Researcher: This site on an ASCH domain-containing protein sets hydrophobic valine, leucine and isoleucine side chains among arginines and a glutamate. A binder has to cover the greasy part while accommodating the charges.

The target is: MDVWAEVEKLQGKTLKTLAQNKPFDVVLVGTQRVIVRPHVRGVERPIRREAIEDAFGELAMRGELTRSEIQERYSNFNPAYVAAILAALPGVTYSLNPIRLRHQAAR

The starting nanobody is: EVQLVESGGGLVQAGGSLGLSCSASGLLSNTAYMGWYRQAPGKQREFVARIFNSGKIDYADTVKGRFTISRDNAKNTVYLQMNSLKPEDTAVYYCSSVNRDADYYWGQGTLVTVSS

How do they meet?

Modeller: Every structure and outcome here is a computational prediction, with no assay behind it. Numbering is sequential along each chain, without an antibody scheme. The binder's CDR1 covers target Val27 and Leu28, while CDR3 meets target Thr31, Arg33 and Ile35. Binder Tyr37, Arg50 and Tyr104 converge on the target's Glu44.

Researcher: After Y104I, in CDR3, does the binder attach better than before?

Modeller: No, it is predicted to attach less well. Binder Tyr104 rests against target Ile35 and hydrogen-bonds to Glu44. An isoleucine side chain cannot make that bond, which may explain the loss, but its placement is too uncertain to describe. Tyrosine stays.

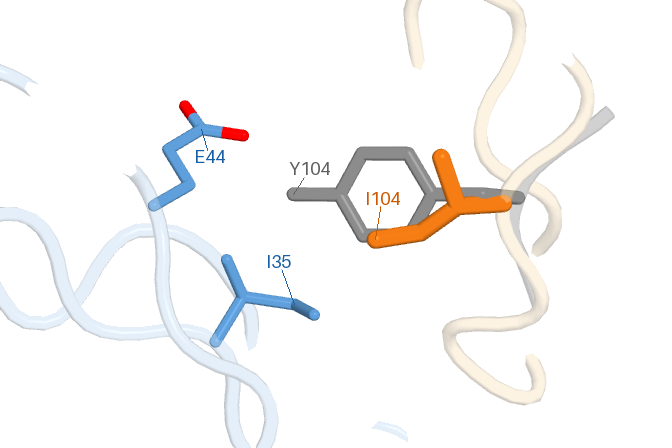
Y104I near target Ile35 and Glu44, with the old side chain gray, the new one orange and target residues blue. Throughout, dashed lines are the polar contacts of just the one model drawn; some don't hold up in repeat predictions, and the text doesn't count them.

Researcher: Does Y33K, in CDR1, make it bind better?

Modeller: No, predicted binding is far worse. Binder Tyr33 lies against target Val27 and Leu28, and the lysine design has no reliable modelled arrangement. A flexible, charged side chain is probably a poor substitute for a ring on this hydrophobic strand. The starting design stands.

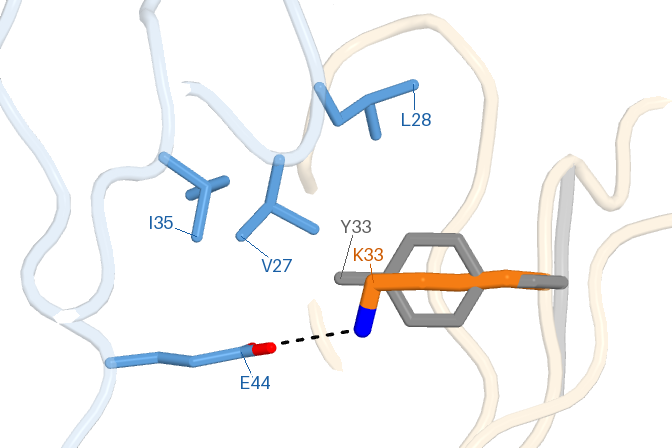
Y33K with target Val27, Leu28, Ile35 and Glu44.

Researcher: Say F52W and N53K go into CDR2 together. Gain, loss or no real change?

Modeller: A predicted gain, making this the best design so far. Binder Phe52 only grazes target Val27, whereas the larger tryptophan settles against it. Framework Phe47 also gains contact with target Glu44. Neither asparagine nor lysine at binder position 53 touches the target consistently. Better hydrophobic coverage is a plausible cause, though the paired swaps have to share the credit.

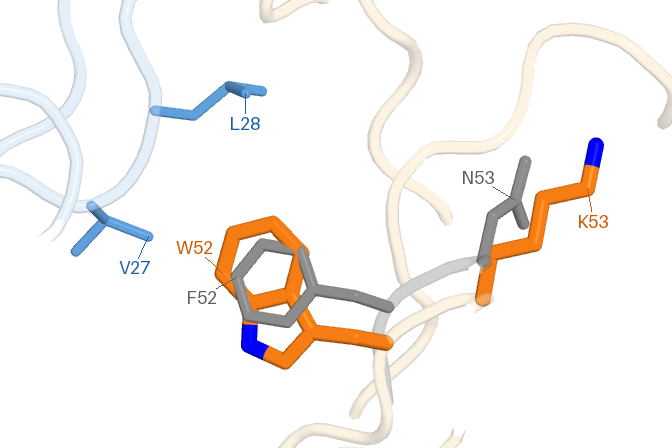
F52W and N53K with target Val27 and Leu28.

Researcher: Claim: adding A32K in CDR1 beats the best design so far. Agree or disagree?

Modeller: Agree, it is predicted to bind far better, and it carries forward. Binder Ala32 hardly reaches target Leu28, but lysine lies against it, presumably using the hydrocarbon part of its side chain. CDR3 gains contacts too: Arg100 forms a backbone hydrogen bond with target Thr31, and Asp101 forms one with target Gln32 while also nestling against it. The benefit may therefore extend to how the neighbouring loop sits.

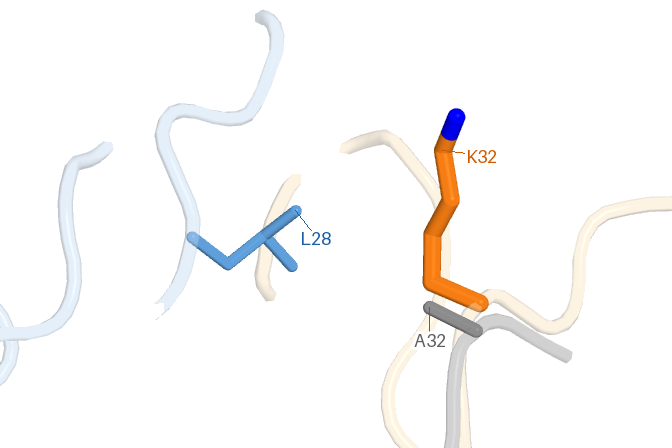
A32K beside target Leu28.

Researcher: How does W52Y in CDR2, together with D101N in CDR3, look for binding?

Modeller: Poor: computed binding deteriorates sharply, so neither is kept. Binder Trp52 now covers target Val27 and Leu28, while tyrosine merely brushes Val27. Binder Asn101 keeps the hydrogen bond to target Thr31 and the contact with Gln32, but lacks aspartate's backbone bonds to Gln32 and Arg33. Either swap could be responsible.

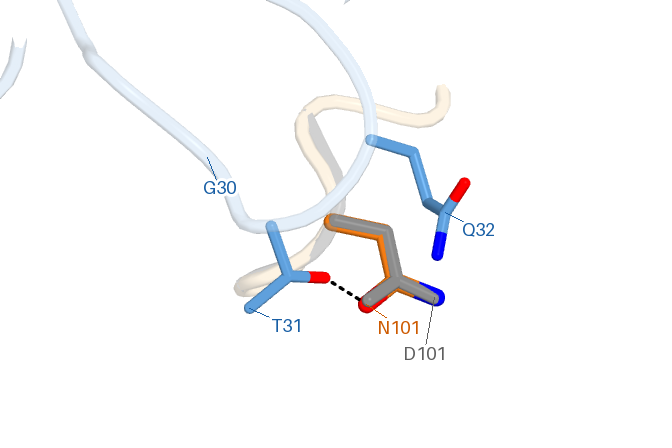
D101N with target Gly30, Thr31 and Gln32.

Researcher: After D103E, in CDR3, does the binder hold on better?

Modeller: No, the prediction is about as before. Binder Asp103 forms a salt bridge with target Arg33, which the longer glutamate scarcely touches. Meanwhile binder Asp101 gains a backbone hydrogen bond to target Arg33 and loses one to Gln32. The salt bridge may contribute little overall. Asp103 stays.

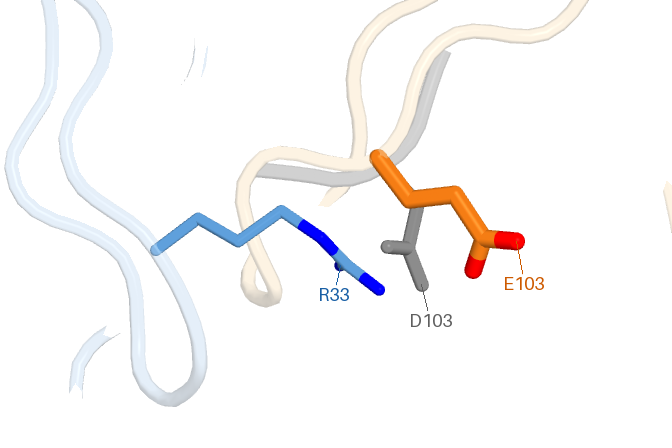
D103E beside target Arg33.

Researcher: Does Y33F, in CDR1, improve binding?

Modeller: Yes, predicted binding goes up, and this becomes the best design so far. Phenylalanine covers target Val27 and Leu28 just as tyrosine does, so the contacts alone don't explain the gain. Taken with the lysine result, it suggests that this position suits a nonpolar ring, perhaps because a hydroxyl is costly to shield from water.

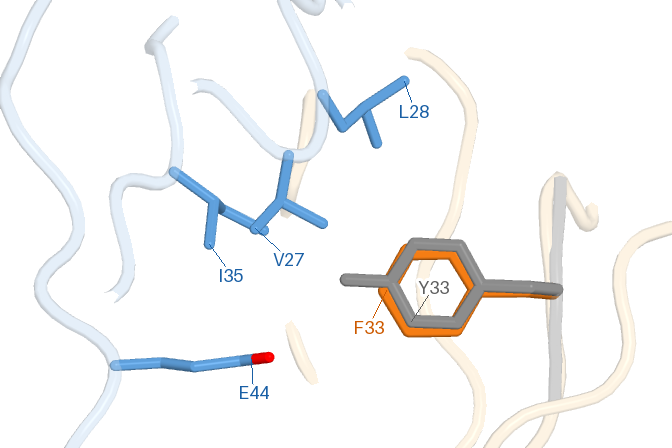
Y33F with target Val27, Leu28, Ile35 and Glu44.

Researcher: Suppose CDR3 takes both D101S and D103N. Gain, loss or no real change?

Modeller: No real change in the prediction. Binder Ser101 gives up the hydrogen bond to target Thr31, keeps the Gln32 contact and the backbone bond to Arg33, and adds a backbone bond to Gln32. Neutral Asn103 loses the salt bridge to target Arg33. Backbone pairing, which needs no charged side chain, may be enough to hold this stretch. Both aspartates remain.

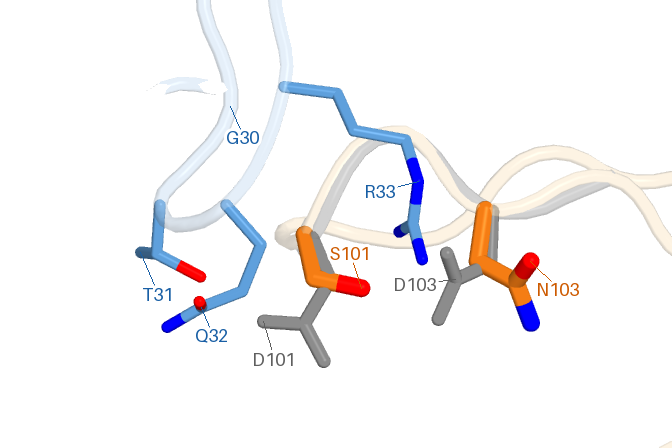
D101S and D103N with target Gly30, Thr31, Gln32 and Arg33.

Researcher: Claim: R100K, in CDR3, makes a better binder. Agree or disagree?

Modeller: Disagree; it is modelled as about equal. Arginine and lysine both bond to the backbone of target Thr31 through their own backbone. Exchanging one positive side chain for another would be expected to leave that alone. Arg100 is retained.

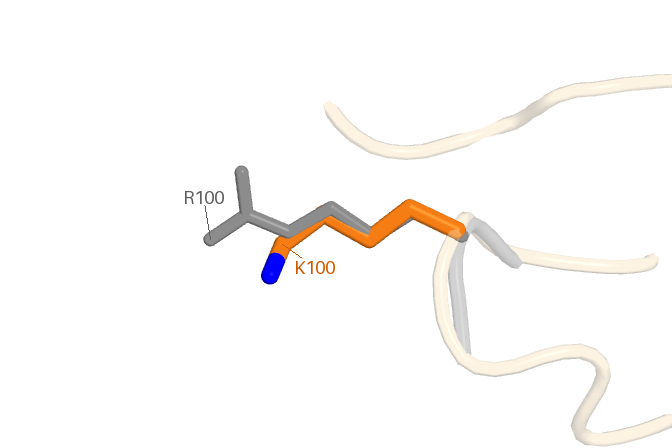
R100K, with no target residue close enough to be drawn.

Researcher: How does Y104H look in CDR3?

Modeller: Unfavorable, with weaker predicted binding. Histidine still sits against target Ile35, but tyrosine's hydrogen bond to target Glu44 is gone. Isoleucine cannot supply that bond either, so both results suggest a need for tyrosine's long reach to the carboxylate. Tyr104 stays.

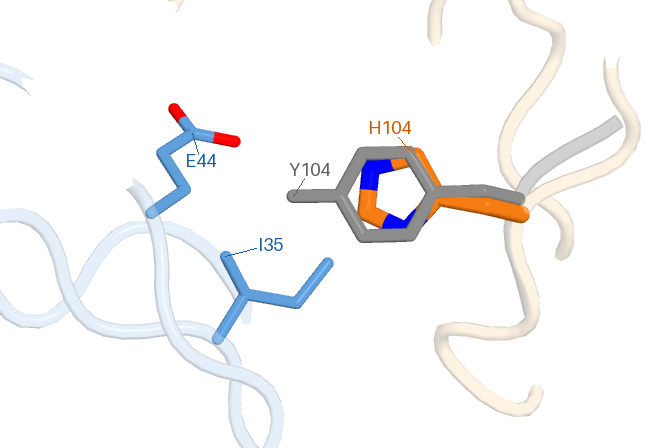
Y104H with target Ile35 and Glu44.

Researcher: With N99D in CDR3, does the binder attach better than before?

Modeller: No, it is expected to attach about as well. Asparagine and aspartate each just skim target Leu28, so the added charge probably has little to act on. Asn99 is kept.

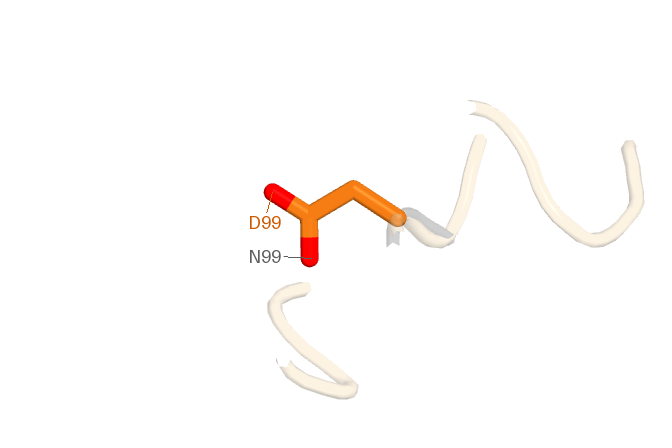
N99D, with no target residue near enough to appear.

Researcher: Do V98I and Y104W together, both in CDR3, make it bind better?

Modeller: No, it binds far worse in the prediction, and both are dropped. Binder Val98 lightly touches target Leu28 and Ile35, while isoleucine presses against both. Binder Trp104 keeps contact with target Ile35 but lacks the bond to Glu44. Binder Phe33 and Ala102 also lose their hold on target Leu28. Crowding, the missing bond or both could be the cause.

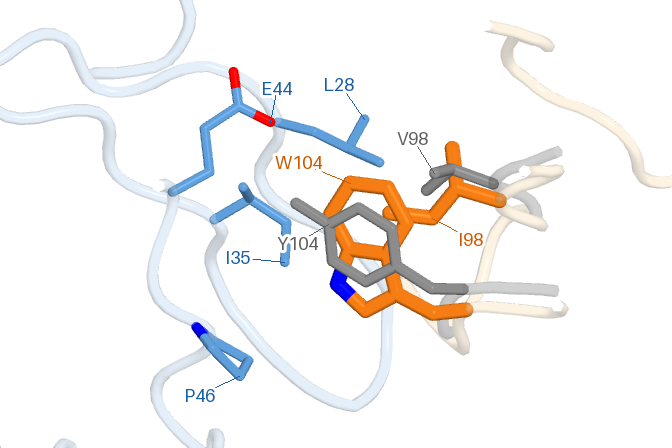
V98I and Y104W with target Leu28, Ile35, Glu44 and Pro46.

Researcher: Say D101Q goes into CDR3. Gain, loss or no real change?

Modeller: No real change in computed binding. Like serine, glutamine loses the hydrogen bond to target Thr31, stays against Gln32 and pairs its backbone with both Gln32 and Arg33. That again suggests the backbone matters more here than the particular polar side chain. Asp101 remains.

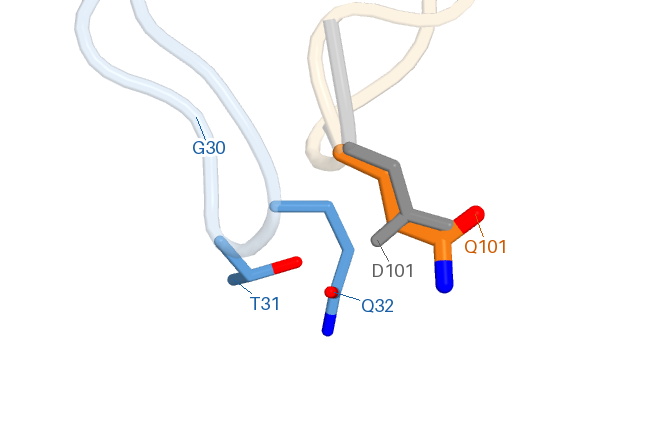
D101Q with target Gly30, Thr31 and Gln32.

Researcher: Claim: R50Q, in CDR2, improves on the best design so far. Agree or disagree?

Modeller: Disagree; the two are predicted to be about equal. Binder Arg50 forms a salt bridge with target Glu44 but also sits near the positive charge of target Arg37. Glutamine removes both the attraction and the repulsion, and hydrogen-bonds to Arg37 instead. These effects plausibly cancel, and Arg50 stays.

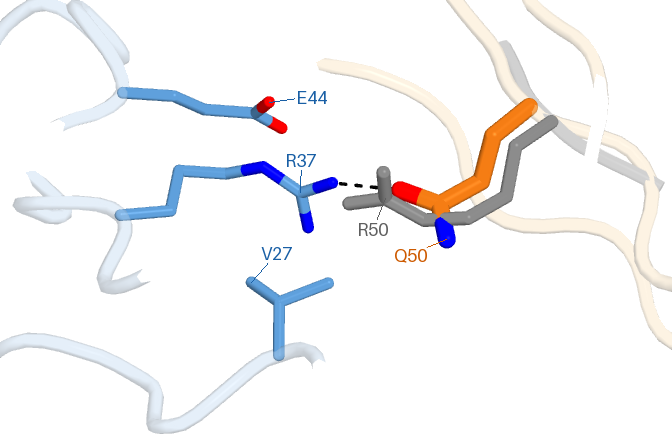
R50Q with target Val27, Arg37 and Glu44.

Researcher: How does V98I look by itself?

Modeller: Very poor: predicted binding falls steeply, so Val98 stays. Isoleucine again makes fuller contact with target Leu28 and Ile35, and binder Phe33 again loses Leu28. One extra carbon seems to disturb a neighbour's packing. This swap is enough for a large loss, so the earlier pair leaves the separate effect of Y104W unknown.

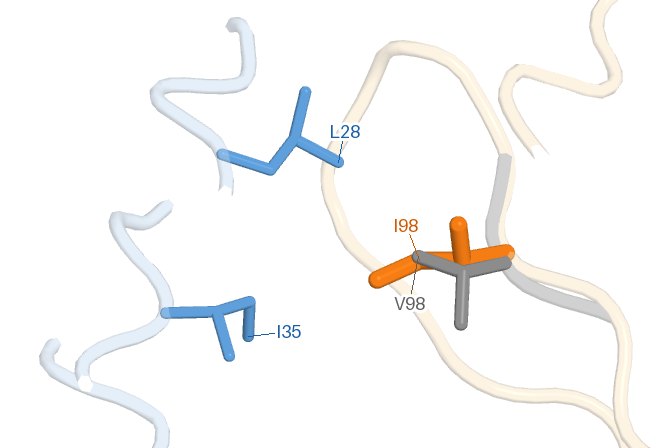
V98I with target Leu28 and Ile35.

Researcher: After D101N alone, does the binder attach better?

Modeller: No, modelled binding is about as before, and Asp101 is kept. The similarly shaped asparagine preserves the hydrogen bond to target Thr31, the contact with Gln32 and the backbone bond to Arg33. That points toward W52Y as the cause of the earlier paired loss, although that design had tyrosine at binder position 33, so the comparison is imperfect.

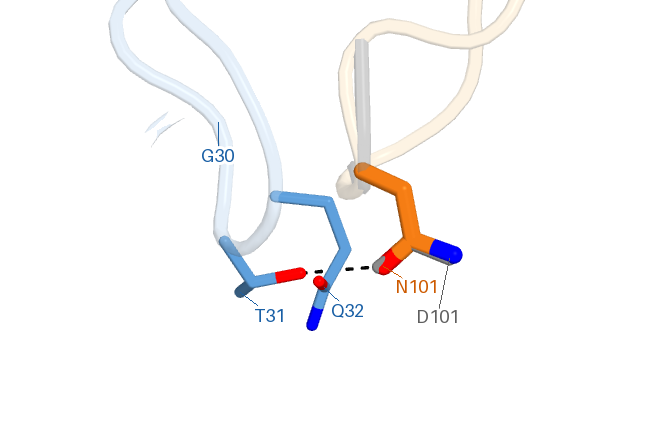
D101N with target Gly30, Thr31 and Gln32.

Researcher: Which design is best overall?

Modeller: The one carrying A32K, Y33F, F52W and N53K. It is predicted to bind far better than the start, and its interface is modelled with confidence.

Its sequence is: EVQLVESGGGLVQAGGSLGLSCSASGLLSNTKFMGWYRQAPGKQREFVARIWKSGKIDYADTVKGRFTISRDNAKNTVYLQMNSLKPEDTAVYYCSSVNRDADYYWGQGTLVTVSS

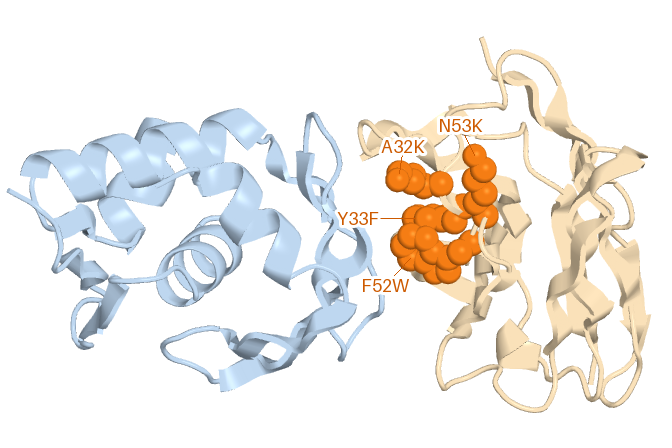
The whole final complex, with the target pale blue, the binder pale orange and the side chains that differ from the start as orange spheres.

Researcher: What does this target want from a binder?

Modeller: The predictions favor broad nonpolar coverage of target Val27 and Leu28, supplied by binder Phe33, the long side chain of Lys32 and probably Trp52. They also favor binder Tyr104, which both covers target Ile35 and hydrogen-bonds to Glu44. Framework Tyr37, Gln44 and Phe47 meet the target loop from Gly42 to Glu44, though no swap probes their preferences.

Along target Thr31 to Arg33, CDR3 appears to rely mainly on backbone pairing, and binder positions 99, 100, 101 and 103 tolerate other polar side chains without gaining from them. Binder position 50 accepts arginine or glutamine. The predictions argue against lysine at binder position 33, against giving up the tyrosine at 104 and, less directly, against a smaller ring at 52. They also favor valine over isoleucine at 98, where closer contact appears to cost a neighbour its grip on target Leu28.